Scientist: The target is the phosphatidylglycerol/phosphatidylinositol transfer protein from Pisolithus.

Target sequence: MYFVKTLFYLATLLGFALAQSMEILAPPAGTTLTPGNNFTVQLQMSNFPENIDVVAVVIGLQHCLGTQCDPPTEVMGSILYQGPFTPPVGQLTANYSVAVPSSFSSGTAQLGVINFFMVGAGYMPVVQYLNETVTVC

Starting minibinder: SEEEIDKEVFEAFHENFKKGFETKESLLDQLEKFREFLEKLASKSPKAAEYLQKVLQILKILKKSQNQ

Backbone model:
Amino acid sequence: MYFVKTLFYLATLLGFALAQSMEILAPPAGTTLTPGNNFTVQLQMSNFPENIDVVAVVIGLQHCLGTQCDPPTEVMGSILYQGPFTPPVGQLTANYSVAVPSSFSSGTAQLGVINFFMVGAGYMPVVQYLNETVTVC
Amino acid sequence: SEEEIDKEVFEAFHENFKKGFETKESLLDQLEKFREFLEKLASKSPKAAEYLQKVLQILKILKKSQNQ
């Protein structure tokens, strides 16, 4: 399972995780969303001392059972966006207008994000998982 | 060399996803194509093996989440 080189890469990865990466700036946690309506997801990459190259971003919305939501490491629910990270040139923040599926069930939902990116001159691949709770009515 | 193979993986990775996004190909399909490429290199390149592991993680999630 783990190789000596894999252990070395894991140590490097932990260092970069402490330097932070992507975060969800909008919507705020607890926002109320309406089925069939668009809303904006705003994602920002941290300013790193090394070059960051984002390969793909996935945004999902998962209906939760009461307040229990499966982590985005296992399931994303309805996929609202899958594509490139698209900040304006020279910027670190991208906005995505996405829609709540019109058939989406009312109640607590999890907005999940997968960020697949590369770090530095060694092109170290990293997968970051983000989530926050929202309400669908 | 190992460094040259790693650069080849990086360049193939970028071109594959850039082209796929331009043609509106699904991320799932793009990741499957890249997985096939990486499997050919994984025994020769630790970098390719590391990318393969990450791609497989994402593929598993996307397949479970694909609106079905």

Colleague: All structures and effects on binding here are computed, with nothing measured at the bench.

Scientist: What do the binder edits p.Phe10Tyr, p.Lys54Glu and p.Gln66Arg do?

Colleague: The calculation disfavors them, so the starting design remains the reference. In helix 1, Tyr10 keeps phenylalanine's contacts with target Met118 and Tyr123. In helix 3, Lys54 lies against target Phe116, Pro125 and Val127, whereas the shorter glutamate only grazes Val127. That lost packing may outweigh Arg66's new backbone hydrogen bonds to target Gly77 and Ile79.

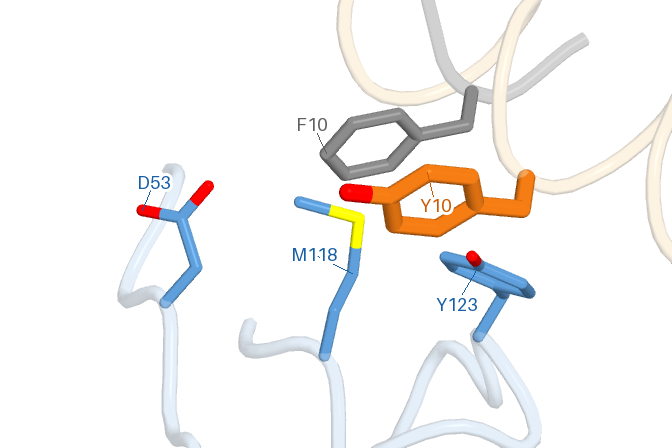
The p.Phe10Tyr edit beside target Met118 and Tyr123, with the old side chain gray, the new one orange and target residues blue. Only one of the repeated predictions is pictured each time, with dashes for its possible hydrogen bonds; the text goes by what most predictions agree on, which may be fewer bonds.

Scientist: How about p.Phe10Ile with p.Leu27Gly?

Colleague: That pair is expected to reduce affinity. Ile10 retains target Tyr123 but loses Met118. Glycine gives up Leu27's packing on target Ala56 and Gln82, and may also loosen helix 2.

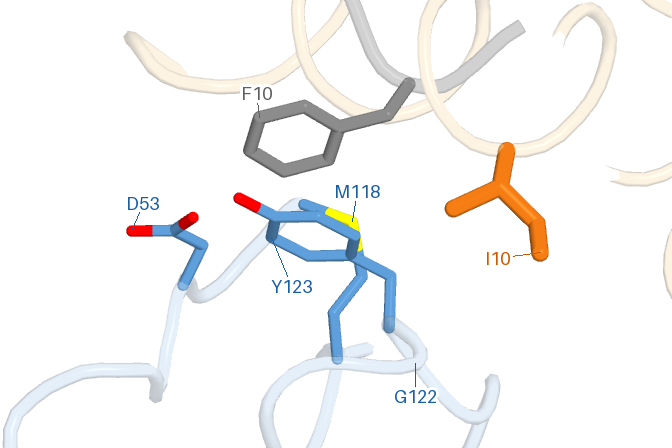
The p.Phe10Ile edit near target Met118 and Tyr123.

Scientist: And p.Phe21Asp, p.Leu27Val and p.Ile58Thr?

Colleague: They are strongly disfavored by the calculation, with no reliable placement of the binder. In the reference, Phe21 covers target Gly83 and Pro84, and Ile58 meets target Phe116 and Val127. Making both polar while shortening Leu27 plausibly removes too much hydrophobic surface.

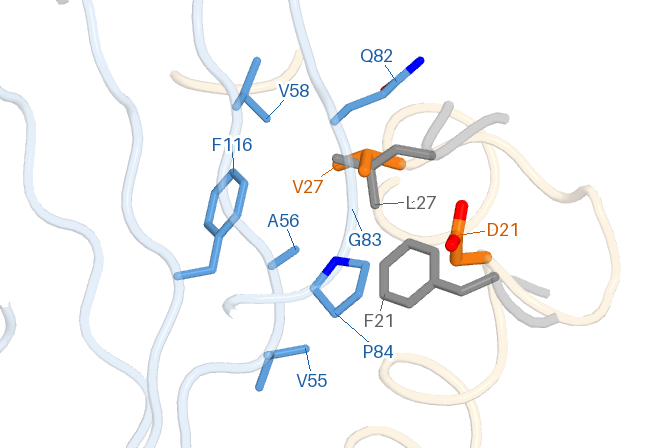
The p.Leu27Val and p.Phe21Asp edits near target Ala56, Gln82, Gly83 and Pro84.

Scientist: What happens with p.Phe10Arg and p.Phe17Tyr, both in helix 1?

Colleague: Affinity is expected to fall. Arg10 touches target Tyr123 but lets go of Met118. Tyr17 still rests on target Val55, though its hydroxyl may suit that nonpolar spot poorly. Either edit could be responsible.

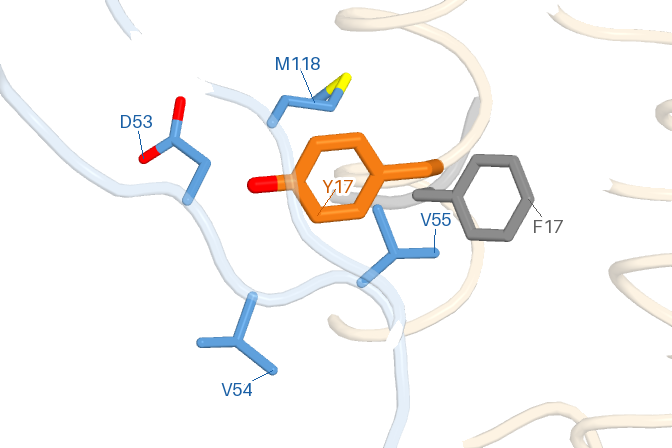
The p.Phe17Tyr edit near target Val55, with the old binder laid onto the new pose.

Scientist: In helix 3, what about p.Lys47Arg, p.Tyr51Ile and p.Gln57Glu?

Colleague: The calculation favors them, and this becomes the reference. Arg47 keeps lysine's hydrogen bond to the backbone of target Gly122, adds one to Tyr123's backbone, and lies against Tyr123 and Met124. Ile51 loses tyrosine's bond to that same Tyr123 backbone but still packs on target Met118 and Pro125. Glu57 hydrogen-bonds to target Tyr129, which glutamine only brushed. Arginine's branched donor group and glutamate's acceptor oxygens suit these partners, though the credit can't be divided.

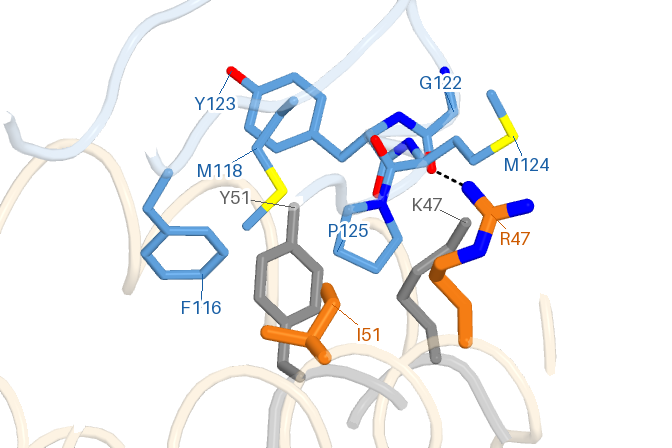
The p.Lys47Arg and p.Tyr51Ile edits beside target Met118, Gly122, Tyr123, Met124 and Pro125.

Scientist: From there, how do p.Asp6Asn, p.Phe13Arg and p.Glu50Gln fare?

Colleague: They are expected to enhance affinity and are carried forward. Phe13 sits on target Val55 and Met118. Arginine keeps Val55 while forming a salt bridge with target Asp53 and a hydrogen bond to Val54's backbone, so it seems well matched to a greasy patch bordering an acid. Asn6 newly reaches target Tyr123, and Gln50 stays on target Pro125. Binder Arg47 does lose its bond to Tyr123.

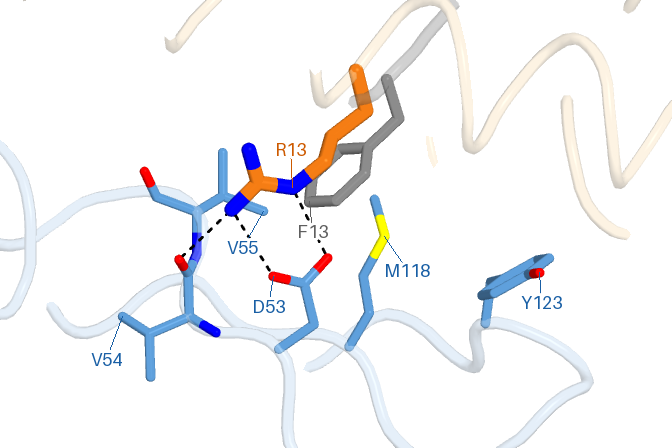
The p.Phe13Arg edit beside target Asp53, Val54, Val55 and Met118.

Scientist: What comes of p.Leu28Gln, p.Arg47Val and p.Lys54Tyr?

Colleague: A large drop in affinity is expected. Valine's side chain cannot hydrogen-bond, so position 47 loses its hold on target Gly122 and its packing on Tyr123 and Met124. Tyr54 adds target Val126, but binder Glu57 and Ile58 lose packing on target Tyr129 and Val127 respectively, perhaps through crowding. Position 28 remains peripheral.

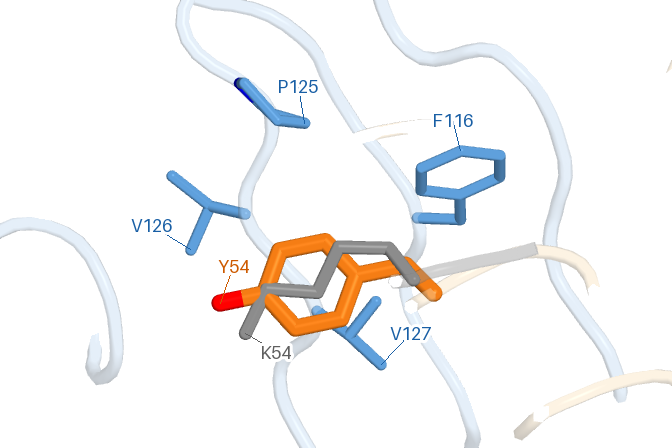
The p.Lys54Tyr edit near target Pro125, Val126 and Val127.

Scientist: And p.Val55Tyr, p.Ile58Met and p.Gln68Leu?

Colleague: The calculation strongly disfavors them and finds no dependable binding arrangement. In the reference, binder Val55 and Ile58 both press on target Phe116, with Ile58 also reaching Ile114 and Val127. A bulky ring and a longer chain may not fit there. Terminal Gln68 has little contact to lose.

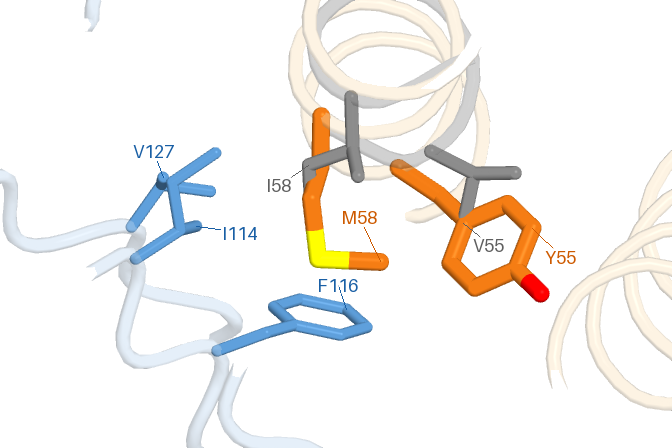
The p.Ile58Met and p.Val55Tyr edits near target Ile114, Phe116 and Val127.

Scientist: What about p.Phe10Lys with p.Gln30Ile?

Colleague: This pair is favored by the calculation and becomes the reference. Phe10 by now lies against target Asp53 and Tyr123. Lysine keeps Tyr123 and hydrogen-bonds to the backbone of target Ala121. Position 30, in helix 2, stays off the target, though it could affect the fold.

Scientist: Why would lysine differ from the earlier arginine?

Colleague: Arginine made no such bond, but it also came with a different partner edit and before Arg13 arrived. The comparison is indirect, and positive charge alone isn't an explanation.

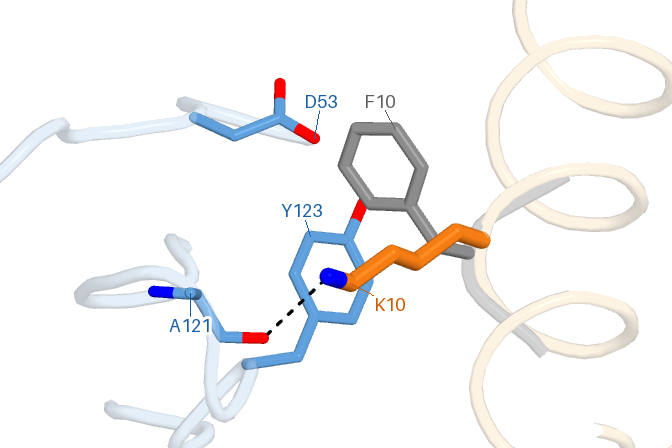
The p.Phe10Lys edit near target Asp53, Ala121 and Tyr123.

Scientist: How do p.Phe21Ser and p.Lys54Arg compare with that?

Colleague: They are expected to reduce affinity sharply. Serine abandons the ring's contacts with target Gly83 and Pro84. Although Arg54 adds target Phe116, the binder shifts, and its Ile61 and Lys64 come away from target Val75. Losing the aromatic support at the end of helix 1 is a plausible cause.

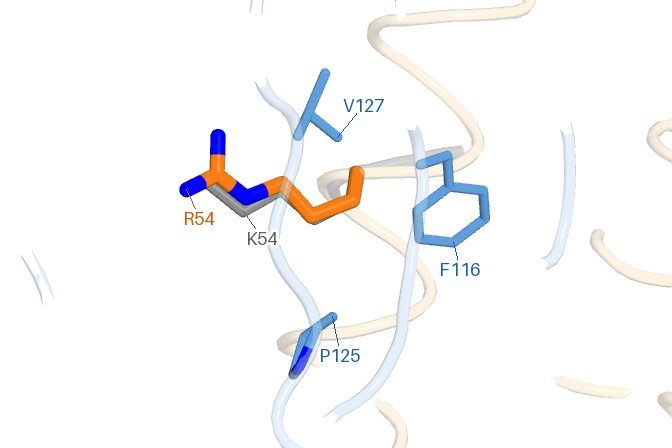
The p.Lys54Arg edit beside target Phe116, Pro125 and Val127.

Scientist: What of p.Glu15Lys in helix 1, plus p.Lys24Gly and p.Ser26Glu in the following loop?

Colleague: The calculation favors the set, making it the reference. Positions 15 and 24 have no lasting target contact before or after, and Glu26 only skims target Gln82. Binder Val9 gains packing on target Tyr123. Glycine might ease the turn, but the contacts don't really explain the gain.

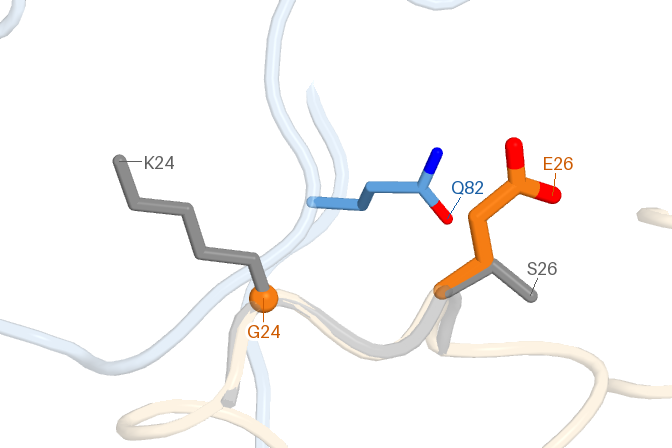
The p.Ser26Glu and p.Lys24Gly edits, with target Gln82.

Scientist: And p.Ala42Val with p.Ala49Lys?

Colleague: Expected affinity is essentially unchanged, so the reference stands. These positions, in helices 2 and 3, don't engage the target with either side chain.

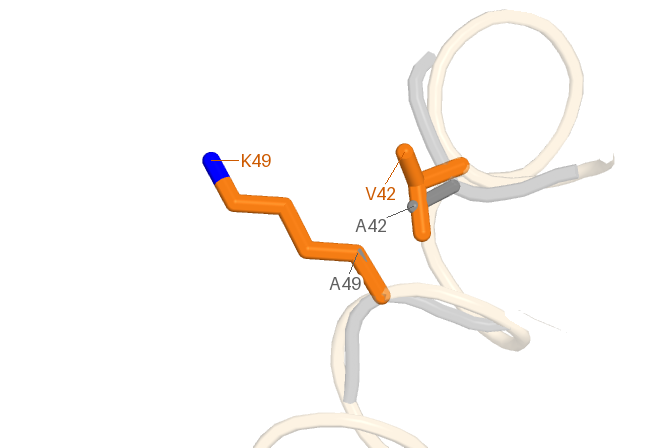
The p.Ala42Val and p.Ala49Lys edits, with no target residue near enough to draw.

Scientist: What do p.Arg13Asp, p.Arg47Leu and p.Ile61Glu give?

Colleague: They are heavily disfavored by the calculation, and the binder's position becomes uncertain. Asp13 would set a negative charge near target Asp53 in place of the salt bridge. Leu47 cannot supply arginine's hydrogen bonds. Glu61 would bring charge to where isoleucine nestles among target Val75, Ile114 and Tyr129. Any of these could contribute.

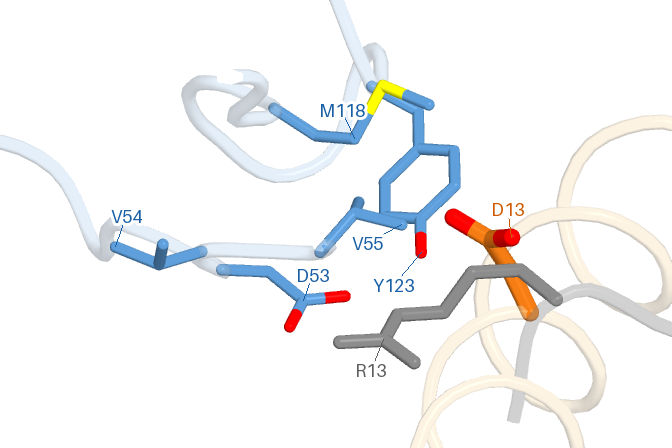
The p.Arg13Asp edit near target Asp53, Val54 and Val55, with the variant laid onto the earlier design's pose.

Scientist: How about p.Phe21Ile, p.Ile61Thr and p.Leu62Val?

Colleague: Affinity is expected to be much lower. Ile21 keeps target Pro84 but loses Ala56 and Gly83. Thr61 trades isoleucine's broad packing for a hydrogen bond to the backbone of target Thr73, and Val62 falls short of target Val58. Binder Val9 and Arg13 also leave target Tyr123. The smaller side chains apparently underfill the interface.

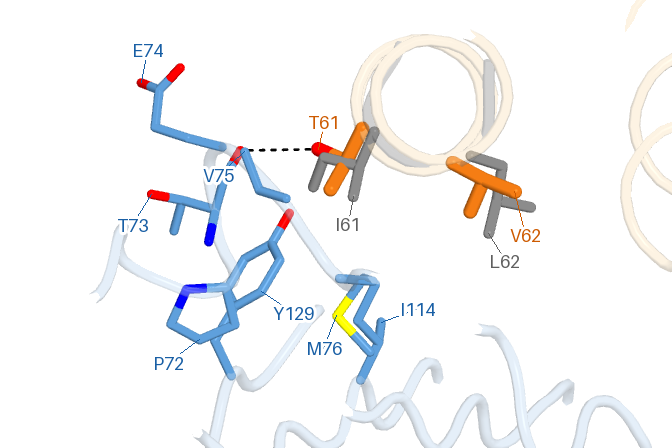
The p.Ile61Thr and p.Leu62Val edits near target Thr73, Val75, Ile114 and Tyr129.

Scientist: And p.Arg13Lys with p.Ile58Tyr?

Colleague: The calculation disfavors them strongly, leaving no trustworthy model of the complex. Lysine preserves the charge but may not bridge target Asp53, Val54 and Tyr123 as arginine does. Tyrosine may be too large for isoleucine's place against target Ile114, Phe116 and Val127. The two effects can't be separated.

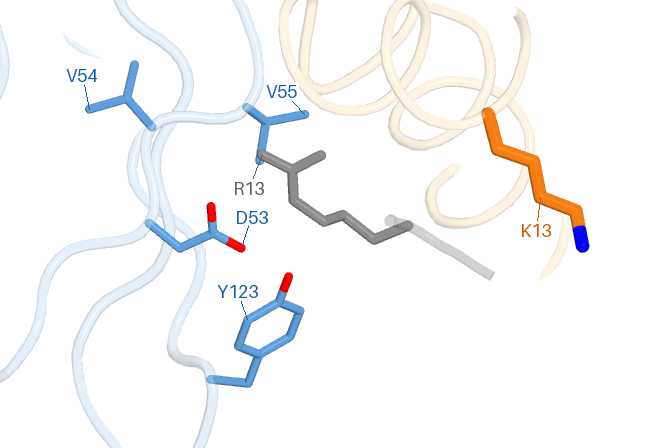
The p.Arg13Lys edit near target Asp53, Val54 and Tyr123, with the variant laid onto the earlier design's pose.

Scientist: What about p.His14Lys, p.Leu28Val and p.Ala42Val?

Colleague: The calculation is about neutral on them, and the reference stays. His14 initially hydrogen-bonds to target Asp53 but is marginal by this round, so lysine's lack of contact seems to cost little. Position 28 still just grazes target Gln82, and 42 stays clear. Binder Arg13 loses target Tyr123 without an evident penalty.

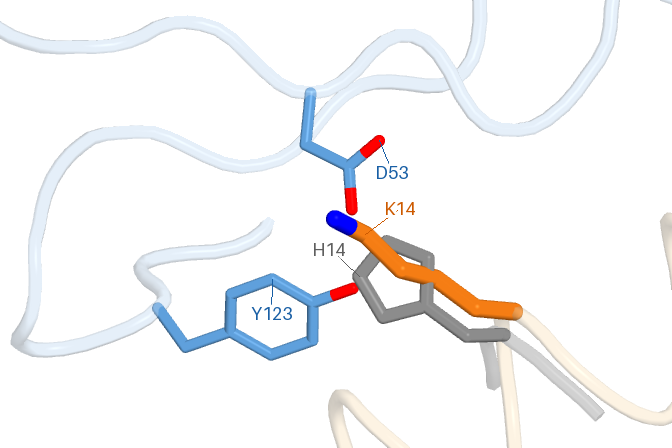
The p.His14Lys edit near target Asp53 and Tyr123.

Scientist: Which design comes out best overall?

Colleague: The reference that took in p.Glu15Lys, p.Lys24Gly and p.Ser26Glu. It is strongly favored over the start, and its interface is confidently predicted.

Final sequence: SEEEINKEVKEARHKNFKKGFETGEELLDILEKFREFLEKLASKSPRAAQILQKVLEILKILKKSQNQ

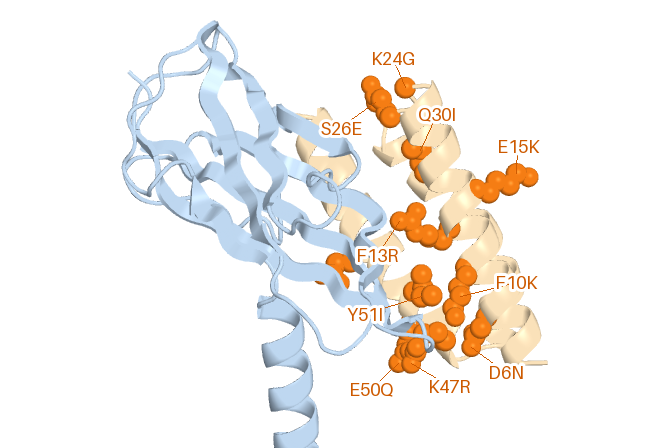
The final complex, with the target pale blue, the binder pale orange and side chains that differ from the start as orange spheres.

Scientist: So what does this target want from a binder?

Colleague: The predictions favor a closely fitted hydrophobic center. Binder Ile51, Val55, Ile58, Ile61 and Leu62 provide aliphatic side chains against target Met118, Phe116, Val127, Ile114 and Val58. Binder Phe17 covers target Val55, while Phe21 and Leu27 cover target Ala56 and the stretch from Gln82 to Pro84.

Around that, they favor long polar side chains with specific partners on the target: Arg13 for Asp53, Lys10 and Arg47 for the backbone from Ala121 to Tyr123, and Glu57 for Tyr129. Lysine at 54 fares better than the alternatives tried.

They argue against shrinking Phe21 or Leu27, adding bulk at 55 or 58, putting polar groups at 58 or 61, and replacing either arginine. Since every round combines edits, these preferences for individual positions remain inferences.